Side-chain substitutions in a nanobody against a bacterial mRNA interferase

The target is a bacterial mRNA interferase: MTKHSIIIPKRGEIWWINFDPSIGGEIKKTRPAVIVSNNVANKALNRIQVIPLTSVVKNVYPAECLIIIQNKHSKAMADQLTTISKLRLSTRIGTVTAHEMDEIGRIIRLQLGM

The starting nanobody, numbered sequentially along its chain: EVQLVESGGGLVQAGESLRLSCAASGSTVIYEQMGWYRQPPGKQREGVAAIDNEFSIIYAESVKGRFAISKANAKNTVYLQMNSLRPEDTAVYYCKVETKEDDYWGQGTQVTVSS

Predicted structure:
């Protein structure tokens, strides 16, 4: 058992996440992402759901929204909603606002046809 | 192939500063992201700071306001200015360069901050 295994990420936190290896149109590399899974699951399971972020904000499609990370715009991409192992978590970067989390919830429901 | 040469590590007292540098050389590929990771004793390697080709900068929350990443456009060199160093910043610091095809890592430079 190692000390770093005690990470319990919370919904709304922004983390640096290593998405590699990946295939096809899946997100790649190490990118920031927002934790979107609920906190009961985040505590209990070895895996979480996340929405990746990109600094490429030129076009914002309906299932995308803007948030601010460290005073710069980023785009949340609900089409890249994915389940990852907690082992892919690297470093905490910050937390979205309540309004931003509501917007992320909206684009997730849209992407999933809800 | 991309080759990375890191420098600037060392032993310092808490509250002091260090500046790390990482020179990337090799092919003429476009670098998508350059940055720094660190591995504290007995812990997993963790991200510290990164700068992408749109000059978007992201810091680990634990170093924001103390560390500053910058890039020398003409030299393919990334710097990490580390101010107000603390004992918990003690780690091997690694430079990382991401290209479209692959990731490249430096060999690491030791930073030790004594109390």

All structures and effects on binding here are predictions, not measurements, and they may be mistaken.

Variant 1. We begin with N53T+I58L in CDR2. N53 has no lasting contact, while I58 rests against target W16, P32 and I93. The pair is predicted to be very helpful and becomes the parent. T53 stays uninvolved, but L58 also reaches target I69 and Q70. Leucine's shape may suit this largely hydrophobic patch, though neither substitution is tested alone.

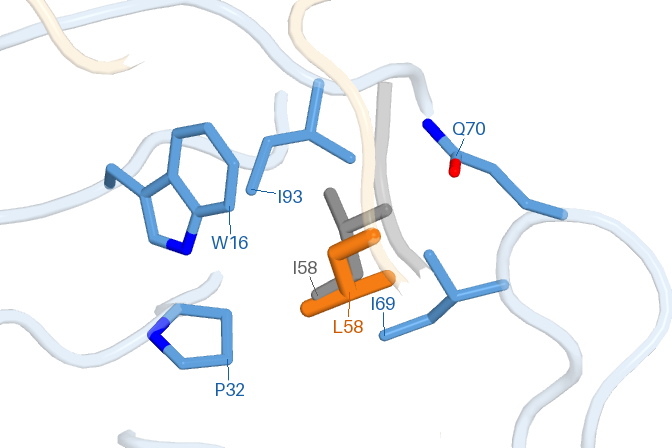
I58L beside target W16, P32, I69, Q70 and I93, with the old side chain gray, the new one orange and the target blue. Here and below, any dashes link polar atoms that lie close in one sampled model; the text counts only contacts that most of the models share.

Variant 2. Next is I30G+E32R+I57A. In CDR1, I30 makes no regular contact and E32 grazes target K29; in CDR2, I57 brushes target Q70. This is predicted to be advantageous, and all three are carried forward. R32 lies against K29 and hydrogen-bonds to the target's T30 backbone, while A57's backbone bonds to target K72. Binder E54 replaces D52 in bonding to target S55, and F55 replaces L58 against target P32. The gain may come from this resettling of both loops.

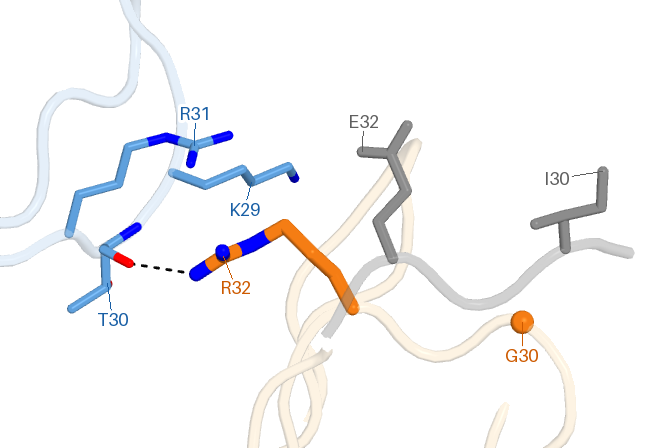
E32R and I30G near target K29, T30 and R31.

Variant 3. Consider E54G+F55Y. E54 hydrogen-bonds with target S55, and F55 nestles among target P32, L53, T54, S55, I69 and S74. The change is predicted to be severely harmful. G54 hardly reaches S55; Y55 bonds to S55 and S74 but leaves L53, T54 and I69. The new polar contacts apparently cannot repay the lost bonds and packing.

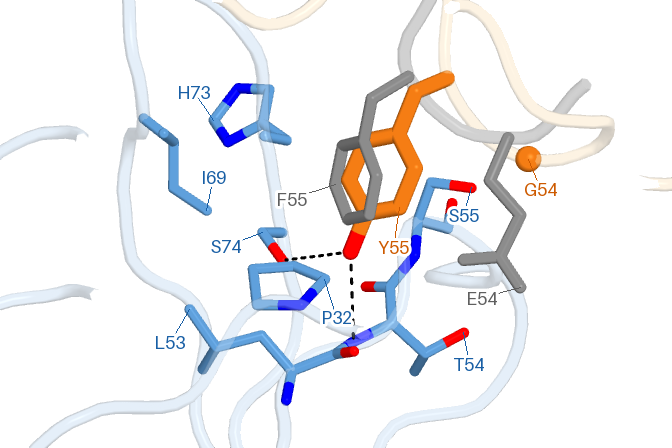
F55Y and E54G with target P32, L53, T54, S55, I69 and S74.

Variant 4. T53I+E54D+E101T alters the uninvolved T53, E54 with its bonds to target S55, and E101 in CDR3, which skims target K29. Together they are predicted to be damaging. D54 loses those bonds, and binder F55 slips off target L53 and I69. Aspartate keeps the charge but may be too short.

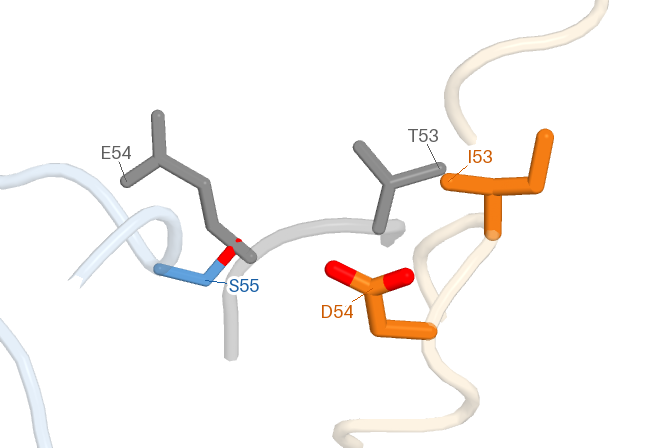
E54D and T53I near target S55, with the old binder overlaid on the new pose.

Variant 5. In L58N+Y59L, we replace the leucine against target W16, I69 and Q70, and the tyrosine whose backbone bonds to Q70. The result is predicted to be very harmful, and no reliable binding arrangement emerges. A polar asparagine is plausibly a poor partner for W16 and I69.

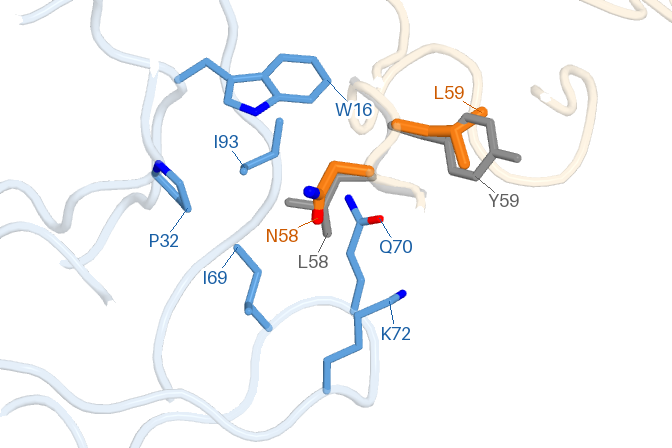
L58N+Y59L overlaid on the parent's pose, near target W16, I69 and Q70.

Variant 6. R32H+D102R changes R32, which engages target K29 and T30, and D102, at the fringe of K29. It is predicted to be harmful. Neither new residue holds a contact, and binder E98 comes away from K29. Histidine probably lacks the reach for the T30 backbone.

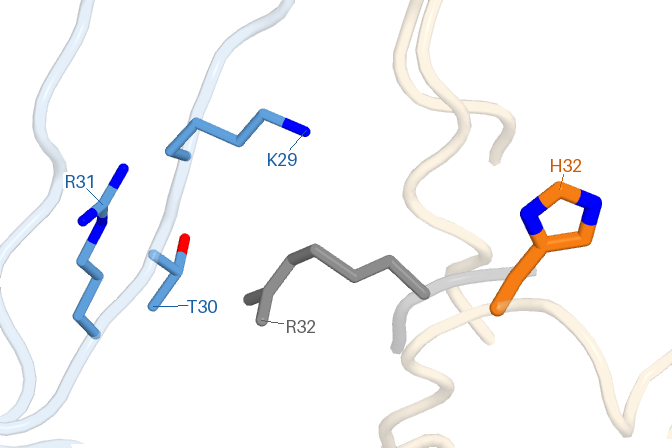
R32H near target K29, T30 and R31.

Variant 7. R32Y+K100D pairs that same arginine with K100, which only brushes target K29. The combination is predicted to be highly damaging. D100 remains marginal and Y32 loses touch. Binder Q33 picks up the bond to target T30, but E54 releases target S55, suggesting a disturbance that spreads into CDR2.

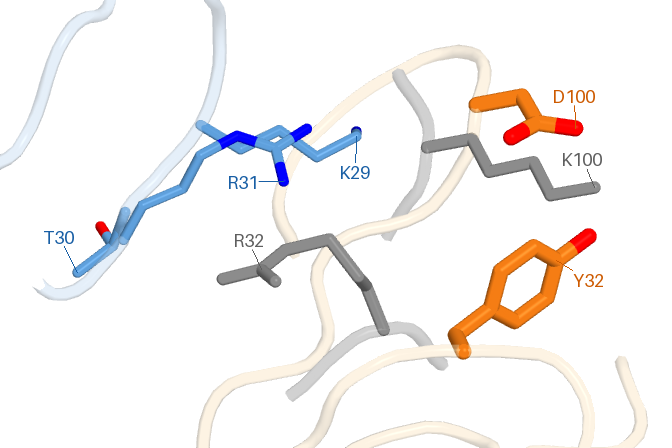
R32Y and K100D near target K29, T30 and R31.

Variant 8. Now take E98K+D103Y in CDR3. E98 lies against target K29 and hydrogen-bonds to T30; D103 forms a salt bridge with K29, though it sits near the like-charged target D20. This variant is predicted to be severely damaging and cannot be placed with confidence. Removing both acids and adding a lysine beside K29 likely turns attraction into repulsion.

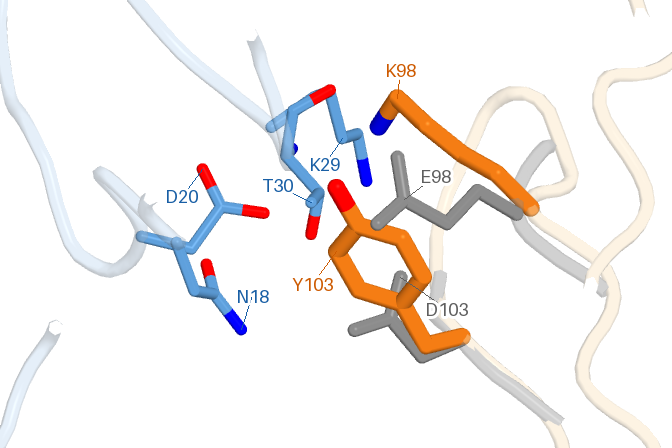
D103Y and E98K overlaid on the parent's pose, near target D20, K29 and T30.

Variant 9. K100I+D102T replaces two CDR3 residues that merely graze target K29. The swap is predicted to be very harmful. Neither newcomer stays in contact, the binder shifts, and E54 loses its bonds to target S55. Such faint original contacts do not explain so large an effect.

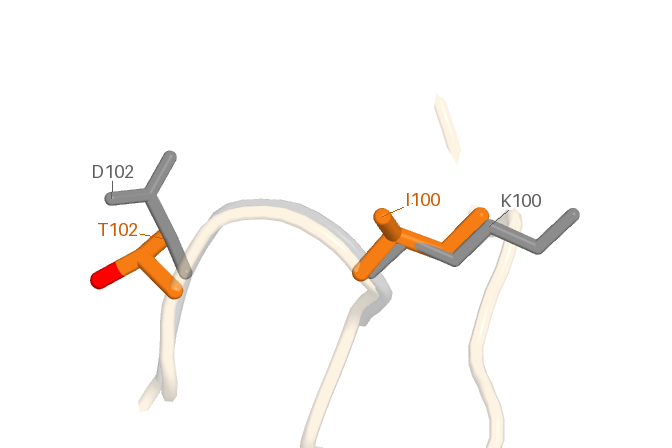
D102T and K100I, with the old binder overlaid on the new pose and no target residue close enough to show.

Variant 10. With R32L+F55Y+Y59R, we change the arginine at target K29 and T30, the phenylalanine in the pocket by target P32, and the tyrosine bonded to target Q70. The trio is predicted to be strongly damaging. L32 touches K29 but cannot bond to T30, and R59 keeps the backbone bond. Y55 bonds to target T54 and S74 yet again leaves L53, so its hydroxyl may fit poorly.

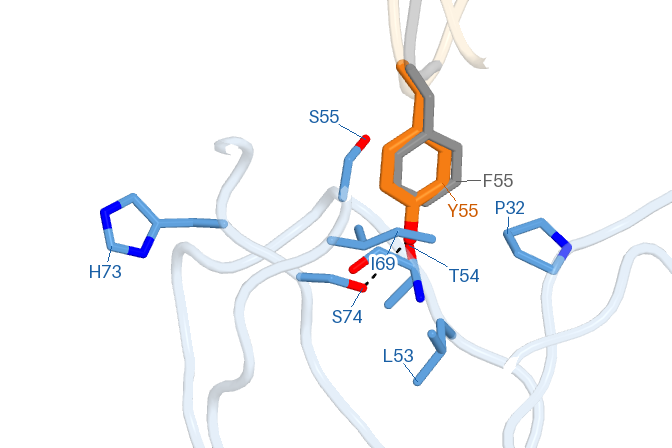
F55Y among target P32, L53, T54, S55, I69 and S74.

Variant 11. R32L+Y59L revisits the contacts with target K29, T30 and Q70, leaving F55 alone. It is predicted to be harmful. L59 preserves the backbone bond to Q70, whereas L32 only skims K29 and loses T30. Arginine's missing hydrogen bond is a likely cost.

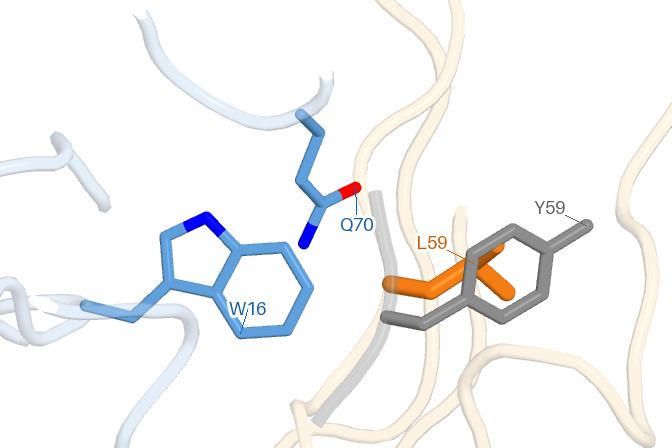
Y59L near target W16 and Q70.

Variant 12. R32Y+T99R+E101T changes R32 again, along with T99, whose backbone bonds to target K29, and the peripheral E101. The set is predicted to be damaging. R99 keeps its bond, but Y32 only brushes target R31. As in variant 7, binder E54 and F55 let go of target S55 and P32, hinting that R32 helps seat CDR2.

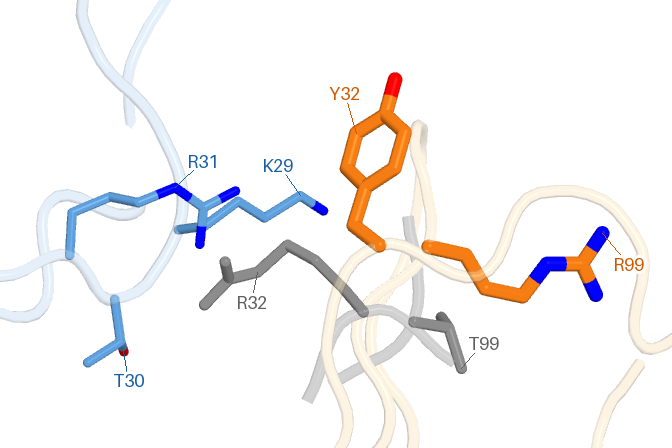
R32Y and T99R near target K29, T30 and R31.

Variant 13. A57S+L58V alters the alanine whose backbone bonds to target K72 and the leucine against target W16, I69 and Q70. These modest changes are predicted to be very damaging, leaving no trustworthy model of the complex. Valine, shorter and branched near the backbone, may fail to fill leucine's place.

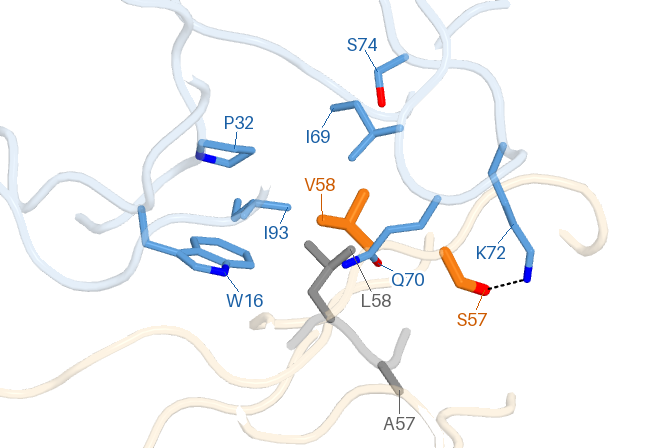
L58V and A57S near target W16, I69, Q70 and K72.

Variant 14. E54P+D103N replaces the acids that bond to target S55 and K29. This is predicted to be harmful. P54 rests on S55 without hydrogen bonds, and N103 gives up the salt bridge. Binder F55 also leaves target P32 and L53. Easing the repulsion from target D20 seems insufficient compensation.

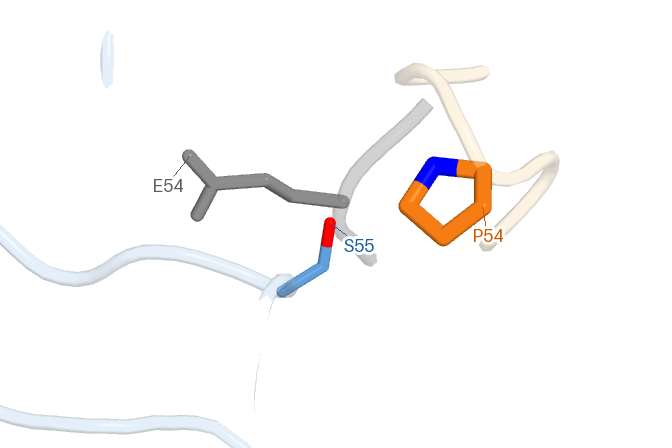
E54P beside target S55, with the old binder overlaid on the new pose.

Variant 15. In Y59L+T99W, both original residues bond through their backbones, to target Q70 and K29 respectively. The pair is predicted to be damaging. L59 keeps its bond, but W99 loses contact. Arginine held that bond earlier, so tryptophan's rigid bulk may be the difficulty.

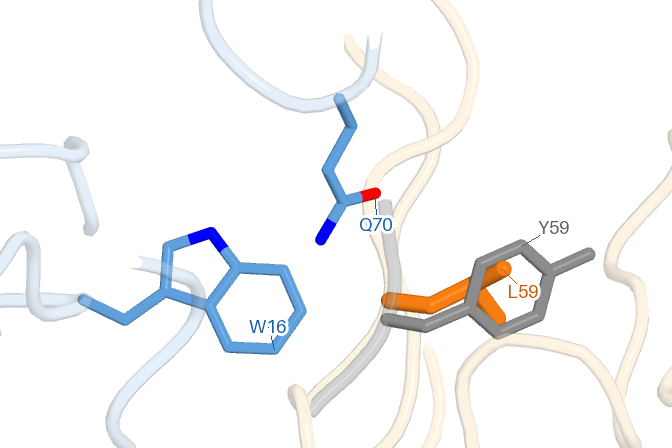
Y59L beside target W16 and Q70.

Variant 16. S56G+A57D changes S56, which grazes target K72, and A57, whose backbone bonds to it. The pair is predicted to be helpful and becomes the parent. The contacts are essentially unchanged and do not explain the gain. Aspartate may complement the lysine's charge, or glycine may ease the loop's turn.

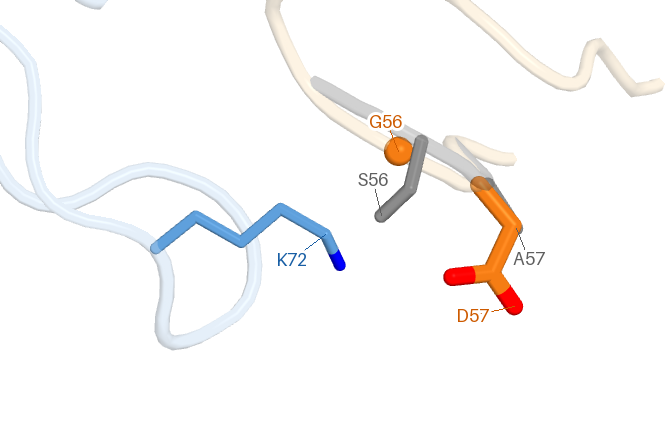
A57D and S56G beside target K72.

Variant 17. A50I+K96H replaces A50 in CDR2, which sits against target W16, and K96 in CDR3, which brushes target T30. It is predicted to be harmful. I50 still meets W16, but H96 has no contact, and binder R32 and T99 lose their hold on target K29 and T30. The bulkier isoleucine may push the surfaces apart, though histidine could also be responsible.

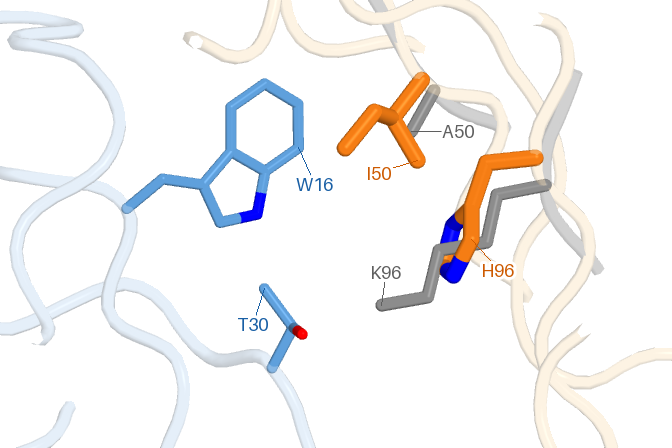
A50I and K96H near target W16 and T30.

The best design is variant 16, which carries I30G+E32R+N53T+S56G+I57D+I58L relative to the start. It is predicted to bind far better, with a confidently modelled interface: EVQLVESGGGLVQAGESLRLSCAASGSTVGYRQMGWYRQPPGKQREGVAAIDTEFGDLYAESVKGRFAISKANAKNTVYLQMNSLRPEDTAVYYCKVETKEDDYWGQGTQVTVSS

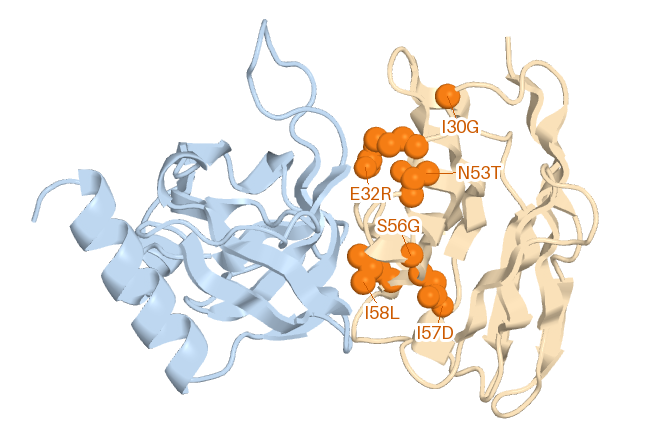
The final complex, with the target pale blue, the binder pale orange and side chains differing from the start as orange spheres.

So what does this target want? Since the substitutions come in groups, individual preferences remain inferences. The predictions favor hydrophobic packing from CDR2: leucine at 58 against target W16 and I69, phenylalanine at 55 against target P32 and L53, and a small alanine at 50. They favor glutamate at 54, which in the final model bonds to target T54 and S55 and forms a salt bridge with R31, and glycine and aspartate at 56 and 57 beside target K72.

Around target K29 and T30, they favor arginine at 32 and acids at 98 and 103. Backbone bonds from binder 57, 59 and 99 support the interface, as does framework E61, never varied, with its salt bridge to target R92.

The predictions argue against replacing R32 or E54, adding a hydroxyl at 55, making 58 smaller or polar, and stripping charge from CDR3, even where its residues scarcely meet the target.